# Substitutions in a nanobody against a STAS domain-containing protein

The target was a STAS domain-containing protein from Desulfobacteraceae.

Target sequence: MEIIQENTKGVEIFSVKGSLDSNTSTEFETRIYAALESGQRKLILNLEDLEYISSAGIRVMLKTTKDLKRMEGTVVLCALQDYVKEVFDIAGFDGYLNIEKSLEEAMVKI

Starting nanobody, numbered sequentially: QVQLVESGGGLVQPGRSLRLSCAASGYDISDSVMAWYRQAPGKQRELVASILMEDLITYADSVKGRFTISRDNGKNTVYLQMNSLKPEDTAVYYCNVPGRGYWGQGTQVTVSS

A model of the two together, with the target as the first chain:
Amino acid sequence: MEIIQENTKGVEIFSVKGSLDSNTSTEFETRIYAALESGQRKLILNLEDLEYISSAGIRVMLKTTKDLKRMEGTVVLCALQDYVKEVFDIAGFDGYLNIEKSLEEAMVKI
Amino acid sequence: QVQLVESGGGLVQPGRSLRLSCAASGYDISDSVMAWYRQAPGKQRELVASILMEDLITYADSVKGRFTISRDNGKNTVYLQMNSLKPEDTAVYYCNVPGRGYWGQGTQVTVSS
Repeated sequence: MEIIQENTKGVEIFSVKGSLDSNTSTEFETRIYAALESGQRKLILNLEDLEYISSAGIRVMLKTTKDLKRMEGTVVLCALQDYVKEVFDIAGFDGYLNIEKSLEEAMVKI
Repeated sequence: QVQLVESGGGLVQPGRSLRLSCAASGYDISDSVMAWYRQAPGKQRELVASILMEDLITYADSVKGRFTISRDNGKNTVYLQMNSLKPEDTAVYYCNVPGRGYWGQGTQVTVSS
């Protein structure tokens, strides 16, 4: 798993490559919450290169979404590959998560 | 080599119960979304239930309140408890790992008087 983190116009963008599973989700969560502790409240998770996500990875995304909502912030997910989208669709999370087709659309929405 | 093997199907009368099992080998289900699908003759395969974790479970409306999905990570096995079975539940039931394309061969459930 590789994470590239950048800030553009006050938005913290996490670009994740590879797999989010029980072995990798802790590092992902740690980086997100460090950004929240530094005061970031607008996050984009760019999942264009994310090939797989497990229950542990989804749990981090749900927790992040709930916590940012409490902080009056937001997180937007974008560019899901078909396999990852299938997992989300079957698990019924599209009503809980803000998902856009591309990074450009996520930047507009956020 | 990943294998999913369903078992526990059979012929039962309406109102009775069956418990399906899906034993996985070559794949650790503990950190995976797992699902049950079914396919009745002449119909498309449909999602019956999915489990992400103990408190994140989805059911088709037609089985809600009657069916229960669960898993035992120690046995690498997913279960479908089917209560109050109806003739409309007659189908081949398949175990699946969403997002991975792994499917079992299926187990037949027939509900008939």

All structures and binding outcomes here were predicted by computation, and none was measured in an experiment.

## Tyr27Phe and Met53Glu

In the starting nanobody, the first parent, Tyr27 of CDR1 grazed target Tyr52, and Met53 of CDR2 lay against target Arg59. Replacing them with Phe and Glu was predicted to impair binding, and the parent was kept. The variant had no reliable pose. Glutamate might seem a natural partner for arginine, but the methionine's nonpolar contact may have been worth more. The missing tyrosine hydroxyl could also have been responsible.

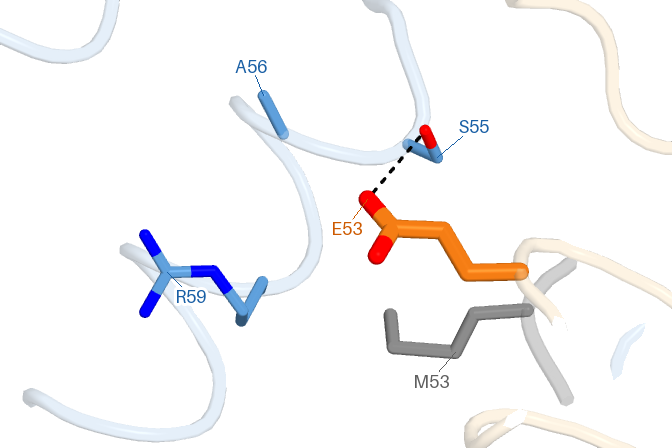
Met53Glu beside target Ser55, Ala56 and Arg59, with the old side chain gray, the new one orange and target residues blue. Dashes in these pictures mark polar contacts in a single prediction; the text follows the consensus of the predictions, so the two can differ.

## Ser32Tyr and Pro98Gly

Ser32 of CDR1 made only glancing contact with target Tyr52 and Ser55, while Pro98 of CDR3 rested on target Ile90. The variant with Tyr32 and Gly98 scored below the parent and was discarded. It could not be placed with confidence. Tyrosine may have crowded the interface, or glycine may have loosened CDR3 while giving up a hydrophobic contact.

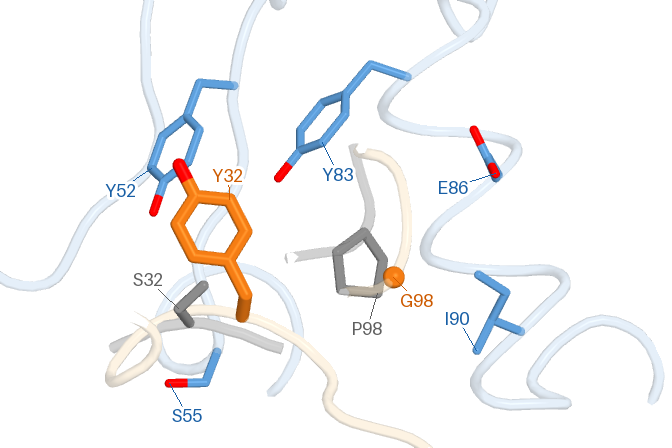
Ser32Tyr and Pro98Gly with target Tyr52, Ser55, Tyr83, Glu86 and Ile90.

## Leu52Gln and Leu56Ile

Both substitutions lay in CDR2. Leu52 packed against target Ile58 and Phe93, and its backbone hydrogen-bonded to target Ser55. Leu56 only brushed target Leu62 and Phe93.

This variant was predicted to bind better and became the parent. Gln52 bonded to the backbone of target Ser55 and packed against that residue and Phe93, which Ile56 now also met. Binder Thr58 gained a hydrogen bond to the backbone of target Ile90, although binder Asp31 lost its packing on target Ser54. CDR2 probably sat more snugly, but neither substitution could be credited alone.

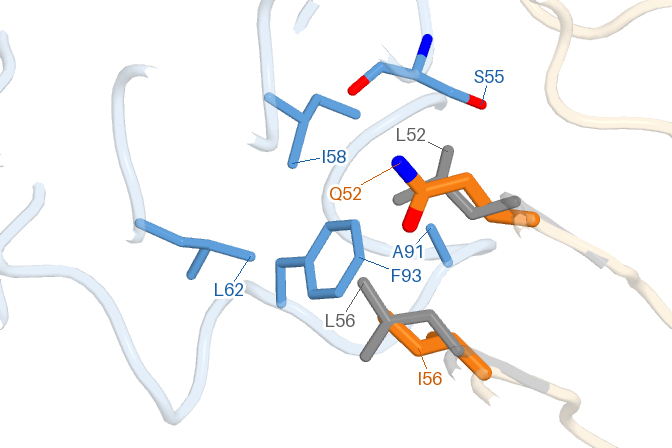
Leu52Gln and Leu56Ile with target Ser55, Ile58, Leu62, Ala91 and Phe93.

## Arg100Ala

Arg100 of CDR3 lay against target Tyr52. Shortening it to alanine lowered the predicted affinity sharply, so arginine stayed. No dependable pose emerged. An arginine can cover an aromatic ring with its long chain and flat, charged tip, and alanine presumably could not reach far enough to replace that contact.

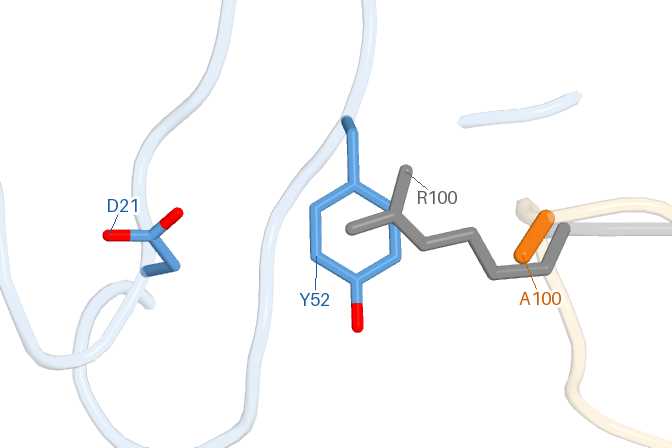
Arg100Ala near target Asp21 and Tyr52.

## Asp31Ser and Arg100Tyr

Asp31 of CDR1 hydrogen-bonded to the side chains of target Ser22 and Ser54 and to the backbones of Ser22 and Ala56. It also packed on Ser22 and shared a backbone-to-backbone bond with target Ser55. It became serine, while Arg100, the partner of target Tyr52, became tyrosine.

The pair scored far below the parent and was dropped. No trustworthy pose was found. Serine was probably too short to sustain the aspartate's network, which left it unclear whether tyrosine could stand in for arginine.

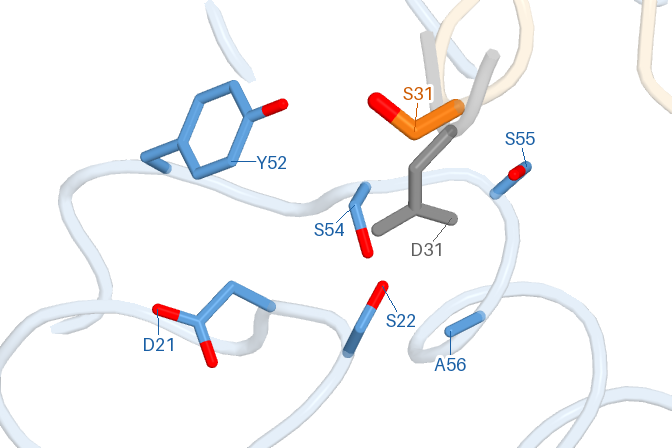
Asp31Ser with target Asp21, Ser22, Tyr52, Ser54, Ser55 and Ala56.

## Gln52Val

Binder Gln52, which bonded to the backbone of target Ser55 and lay against Ser55 and Phe93, was changed to valine. The substitution was predicted to improve binding and was carried forward.

Val52 packed against target Ser55, Ile58, Ala91 and Phe93, and its backbone bonded to Ser55. Binder Ser32 gained a backbone bond to target Ser55, and binder Thr58 bonded to the backbone of target Ala91. A compact, branched hydrocarbon apparently suited this largely nonpolar patch and let neighboring residues settle closer.

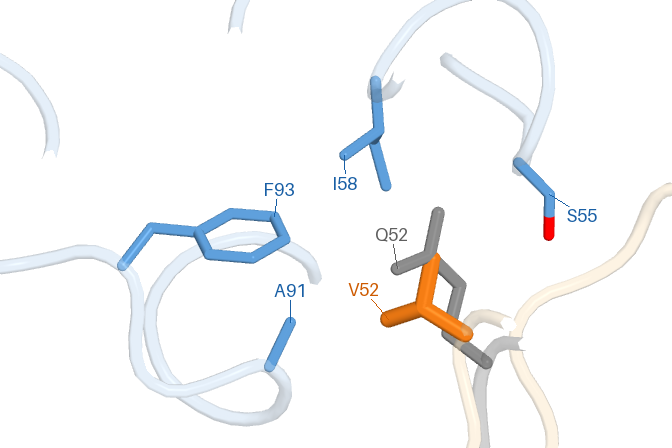
Gln52Val among target Ser55, Ile58, Ala91 and Phe93.

## Pro98Ala

Pro98 of CDR3 now contacted both Val87 and Ile90 on a target helix. With alanine in its place, predicted affinity was higher, and the variant became the parent. Ala98 retained only the Val87 contact in this model, so the contacts did not explain the gain. Removing the proline ring may have let the loop relax while preserving a small nonpolar surface.

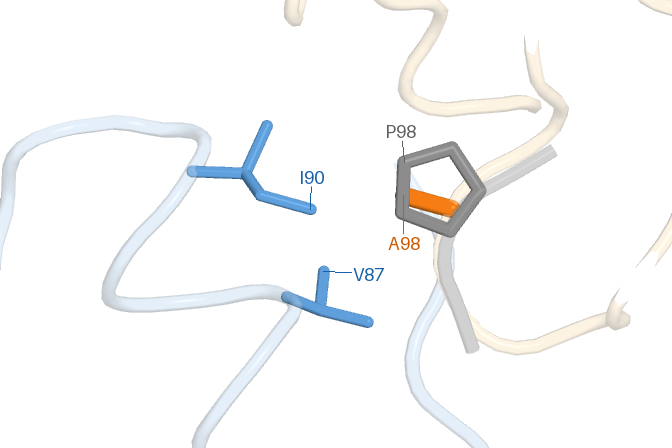
Pro98Ala beside target Val87 and Ile90.

## Asp31Asn and Ser32Gly

These substitutions changed neighbors in CDR1. Asp31 was bonded to target Ser22, Ser54, Ser55 and Ala56, and the backbone of Ser32 to target Ser55.

Together they were expected to hurt binding severely and were not kept. Asn31 held only the backbone-to-backbone bond with target Ser55. Gly32 scarcely reached that serine, to which the backbone of binder Ser30 now bonded. Loss of the aspartate's network was a likely cause, though glycine's flexibility may have contributed.

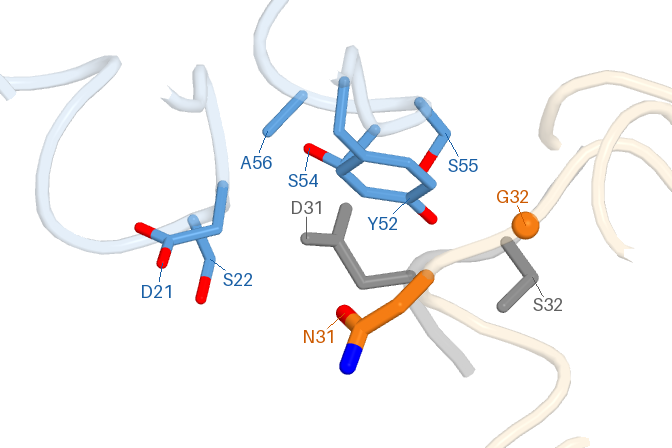
Asp31Asn and Ser32Gly with target Asp21, Ser22, Tyr52, Ser54, Ser55 and Ala56.

## Asp31Asn

Here only Asp31 changed, exchanging the carboxylate that engaged target Ser22, Ser54 and Ala56 for a neutral amide of similar size. The variant was predicted to bind much worse, and the parent stood.

Asn31 still bonded to target Ser22 and, through its backbone, to Ser55, but the bonds to Ser54 and to the backbones of Ser22 and Ala56 disappeared. A new bond between binder Tyr27 and target Tyr52 did not compensate. Target Ser55 and Ala56 begin a helix, where exposed backbone NH groups favor a negatively charged acceptor. Asparagine lacks the charge and swaps an accepting oxygen for a donor, which probably explained the loss.

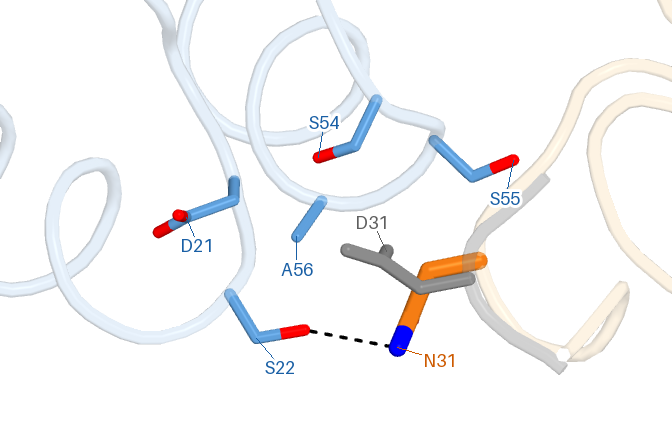
Asp31Asn with target Asp21, Ser22, Ser54, Ser55 and Ala56.

## Asp31Asn and Val52Ala

The same substitution at Asp31, in the polar site around target Ser22, was combined with alanine at binder Val52, which in this parent contacted target Ser55 and Ala91. Predicted affinity was far lower, and both were discarded.

Asn31 again kept only bonds to target Ser22 and Ser55. Ala52 touched target Phe93 and bonded through its backbone to Ser55. Binder Val33, Met53 and Ala98 gained packing on target Ala91, Ile58 and Ile90, respectively, while binder Thr58 lost its bond to the Ala91 backbone. Since Asp31Asn alone had carried a large predicted penalty, little could be concluded about Ala52.

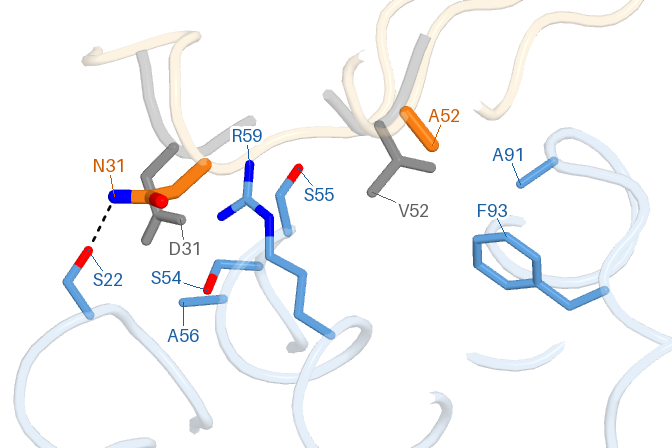
Asp31Asn and Val52Ala with target Ser22, Ser54, Ser55, Ala56, Arg59, Ala91 and Phe93.

## Ala35Trp and Ala98Ile

Ala35 of CDR1 lay at the edge of contact with target Ile90, and Ala98 of CDR3 rested on target Val87. Enlarging them to Trp and Ile was predicted to impair binding greatly, so both alanines remained.

Trp35 spread over target Glu86, Val87 and Ile90, Ile98 still met Val87, and binder Tyr27 bonded to target Tyr52. However, binder Val33 lost target Val87, and binder Ser50 lost both its packing and its hydrogen bond with target Ile90. The added bulk seemed to push existing partners off the helix.

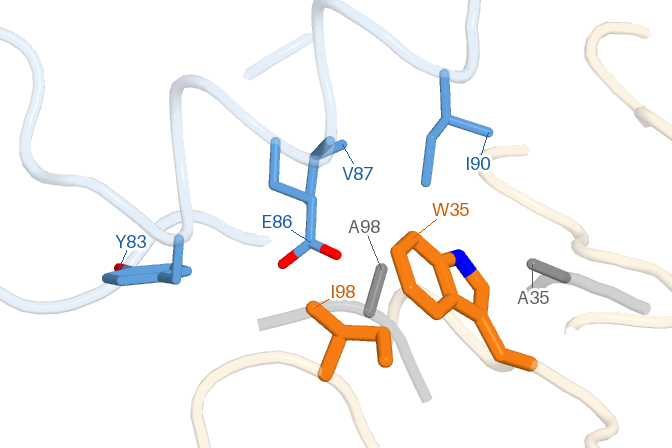
Ala35Trp and Ala98Ile with target Tyr83, Glu86, Val87 and Ile90.

## Val52Glu and Gly99Ile

Binder Val52 sat against target Ser55 and Ala91, while Gly99 of CDR3 skimmed target Tyr52, Tyr83 and Val87. With Glu52 and Ile99, the variant scored far below the parent and was set aside. Its pose was uncertain. Burying a charge in a nonpolar patch could have been costly, as could forcing a branched side chain into the glycine's place.

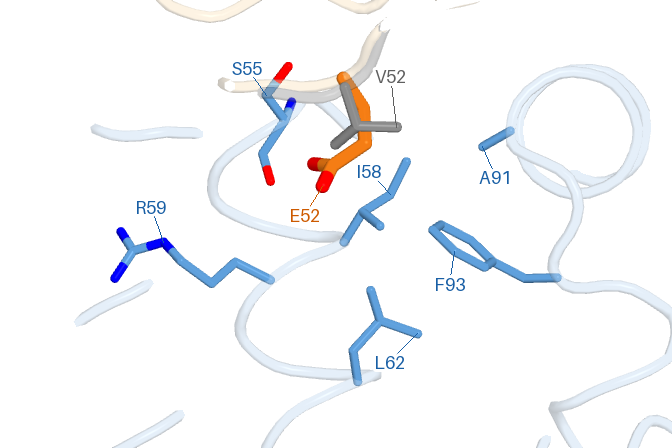
Val52Glu, overlaid on the parent's pose, with target Ser55, Ile58, Arg59, Leu62, Ala91 and Phe93.

## Asp31Gly

Glycine at binder position 31 removed the side chain that bonded to target Ser22, Ser54 and Ala56. This was expected to hurt binding greatly, and aspartate was retained. Only the backbone-to-backbone bond with target Ser55 survived. As with asparagine, the result suggested that the carboxylate supplied most of this position's value.

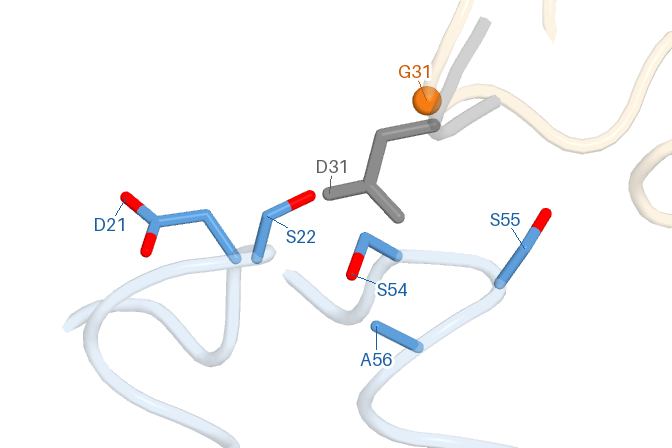
Asp31Gly with target Asp21, Ser22, Ser54, Ser55 and Ala56.

## Ser32Ala and Thr58Asn

The backbone of Ser32 in CDR1 bonded to target Ser55, and Thr58 of CDR2 bonded to the backbone of target Ala91. The variant with Ala32 and Asn58 scored above the parent and replaced it.

Ala32 preserved the backbone bond, which needed no serine hydroxyl. Asn58 bonded to the backbone of target Ile90, and binder Tyr27 gained a bond to target Tyr52. The amide may have been better placed to reach the end of the target helix, but the two substitutions' contributions were not separated.

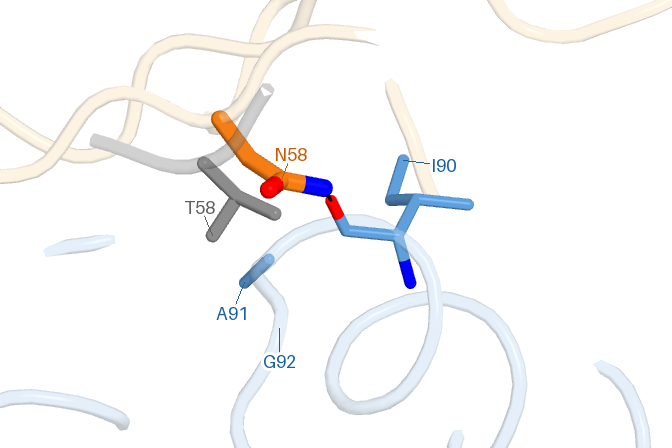
Thr58Asn beside target Ile90, Ala91 and Gly92.

## Gly99Tyr

Gly99 of CDR3, in slight contact with target Tyr52, Tyr83 and Val87, was replaced by tyrosine. The variant was predicted to bind far worse and was not adopted.

Tyr99 packed against those same residues, and binder Val52, Ile56 and Asn58 gained contacts with target Phe93, Leu62 and Ala91, respectively. Yet binder Tyr27 lost its bond to target Tyr52, and binder Ala98 left target Val87. The ring may have shifted the binder, or the loop may have needed a conformation that glycine adopts most easily. Either would also fit the earlier Ile99 variant.

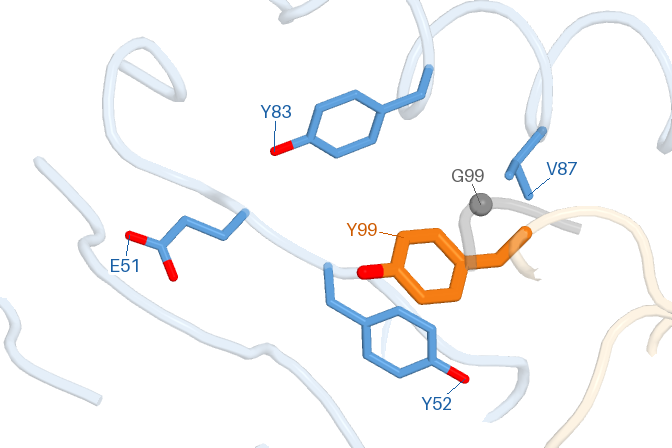
Gly99Tyr with target Glu51, Tyr52, Tyr83 and Val87.

## Ala32Ser and Val52Leu

These substitutions restored two starting residues. Binder Ala32 and Val52 both bonded through their backbones to target Ser55, and Val52 packed against target Ser55, Ile58 and Ala91. Predicted affinity was lower, so the parent was kept.

Ser32 maintained its bond. Leu52 still touched target Ser55 and Ile58 but lost Ala91 and its backbone bond. The bonds from binder Tyr27 to target Tyr52 and from binder Asn58 to target Ile90 also vanished. The longer leucine may have held CDR2 away, although an effect of the serine could not be excluded.

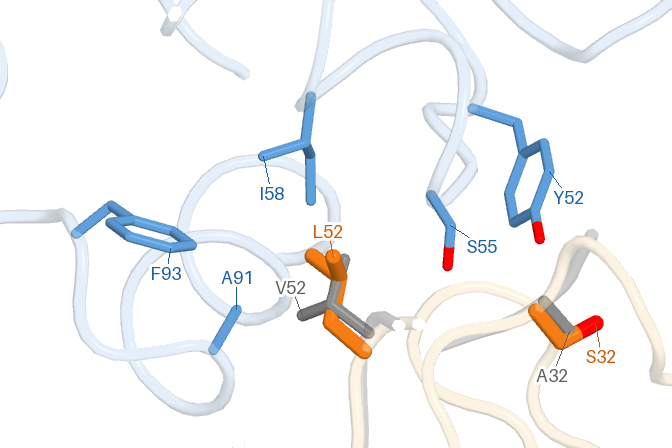
Ala32Ser and Val52Leu with target Tyr52, Ser55, Ile58, Ala91 and Phe93.

## The final design

The best design carried Ser32Ala, Leu52Val, Leu56Ile, Thr58Asn and Pro98Ala. It was predicted to bind far better than the starting nanobody, with moderate confidence in the modelled interface.

Final sequence: QVQLVESGGGLVQPGRSLRLSCAASGYDISDAVMAWYRQAPGKQRELVASIVMEDIINYADSVKGRFTISRDNGKNTVYLQMNSLKPEDTAVYYCNVAGRGYWGQGTQVTVSS

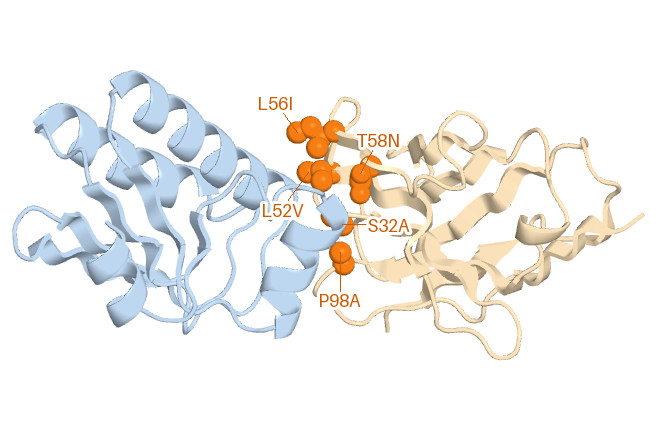
The final complex, with the target pale blue, the binder pale orange and side chains that differ from the start as orange spheres.

## What the target wanted from a binder

The predictions favored aspartate at binder position 31, bonded to target Ser22, Ser54 and Ala56. Even asparagine was a poor replacement. They also favored keeping binder Arg100 against target Tyr52, which binder Tyr27 engaged through a hydrogen bond.

Over target Ile58, Ala91 and Phe93, compact hydrophobic residues were preferred: valine at binder position 52 and, less certainly, isoleucine at 56. Binder Val33, Leu47 and Ala98 covered target Val87 and Ile90, and binder Met53 lay against target Arg59. Small polar residues, binder Ser50 and Asn58, bonded to the backbone of target Ile90, while the backbone at binder positions 31, 32 and 52 held target Ser55.

The predictions favored glycine at binder position 99 and small residues at 32, 35 and 98. They argued against added bulk at these sites and against glutamate at 52 or 53, although only the penalty for Tyr99 was seen in isolation. Extra contacts were not enough to improve predicted binding when they came at the expense of existing ones.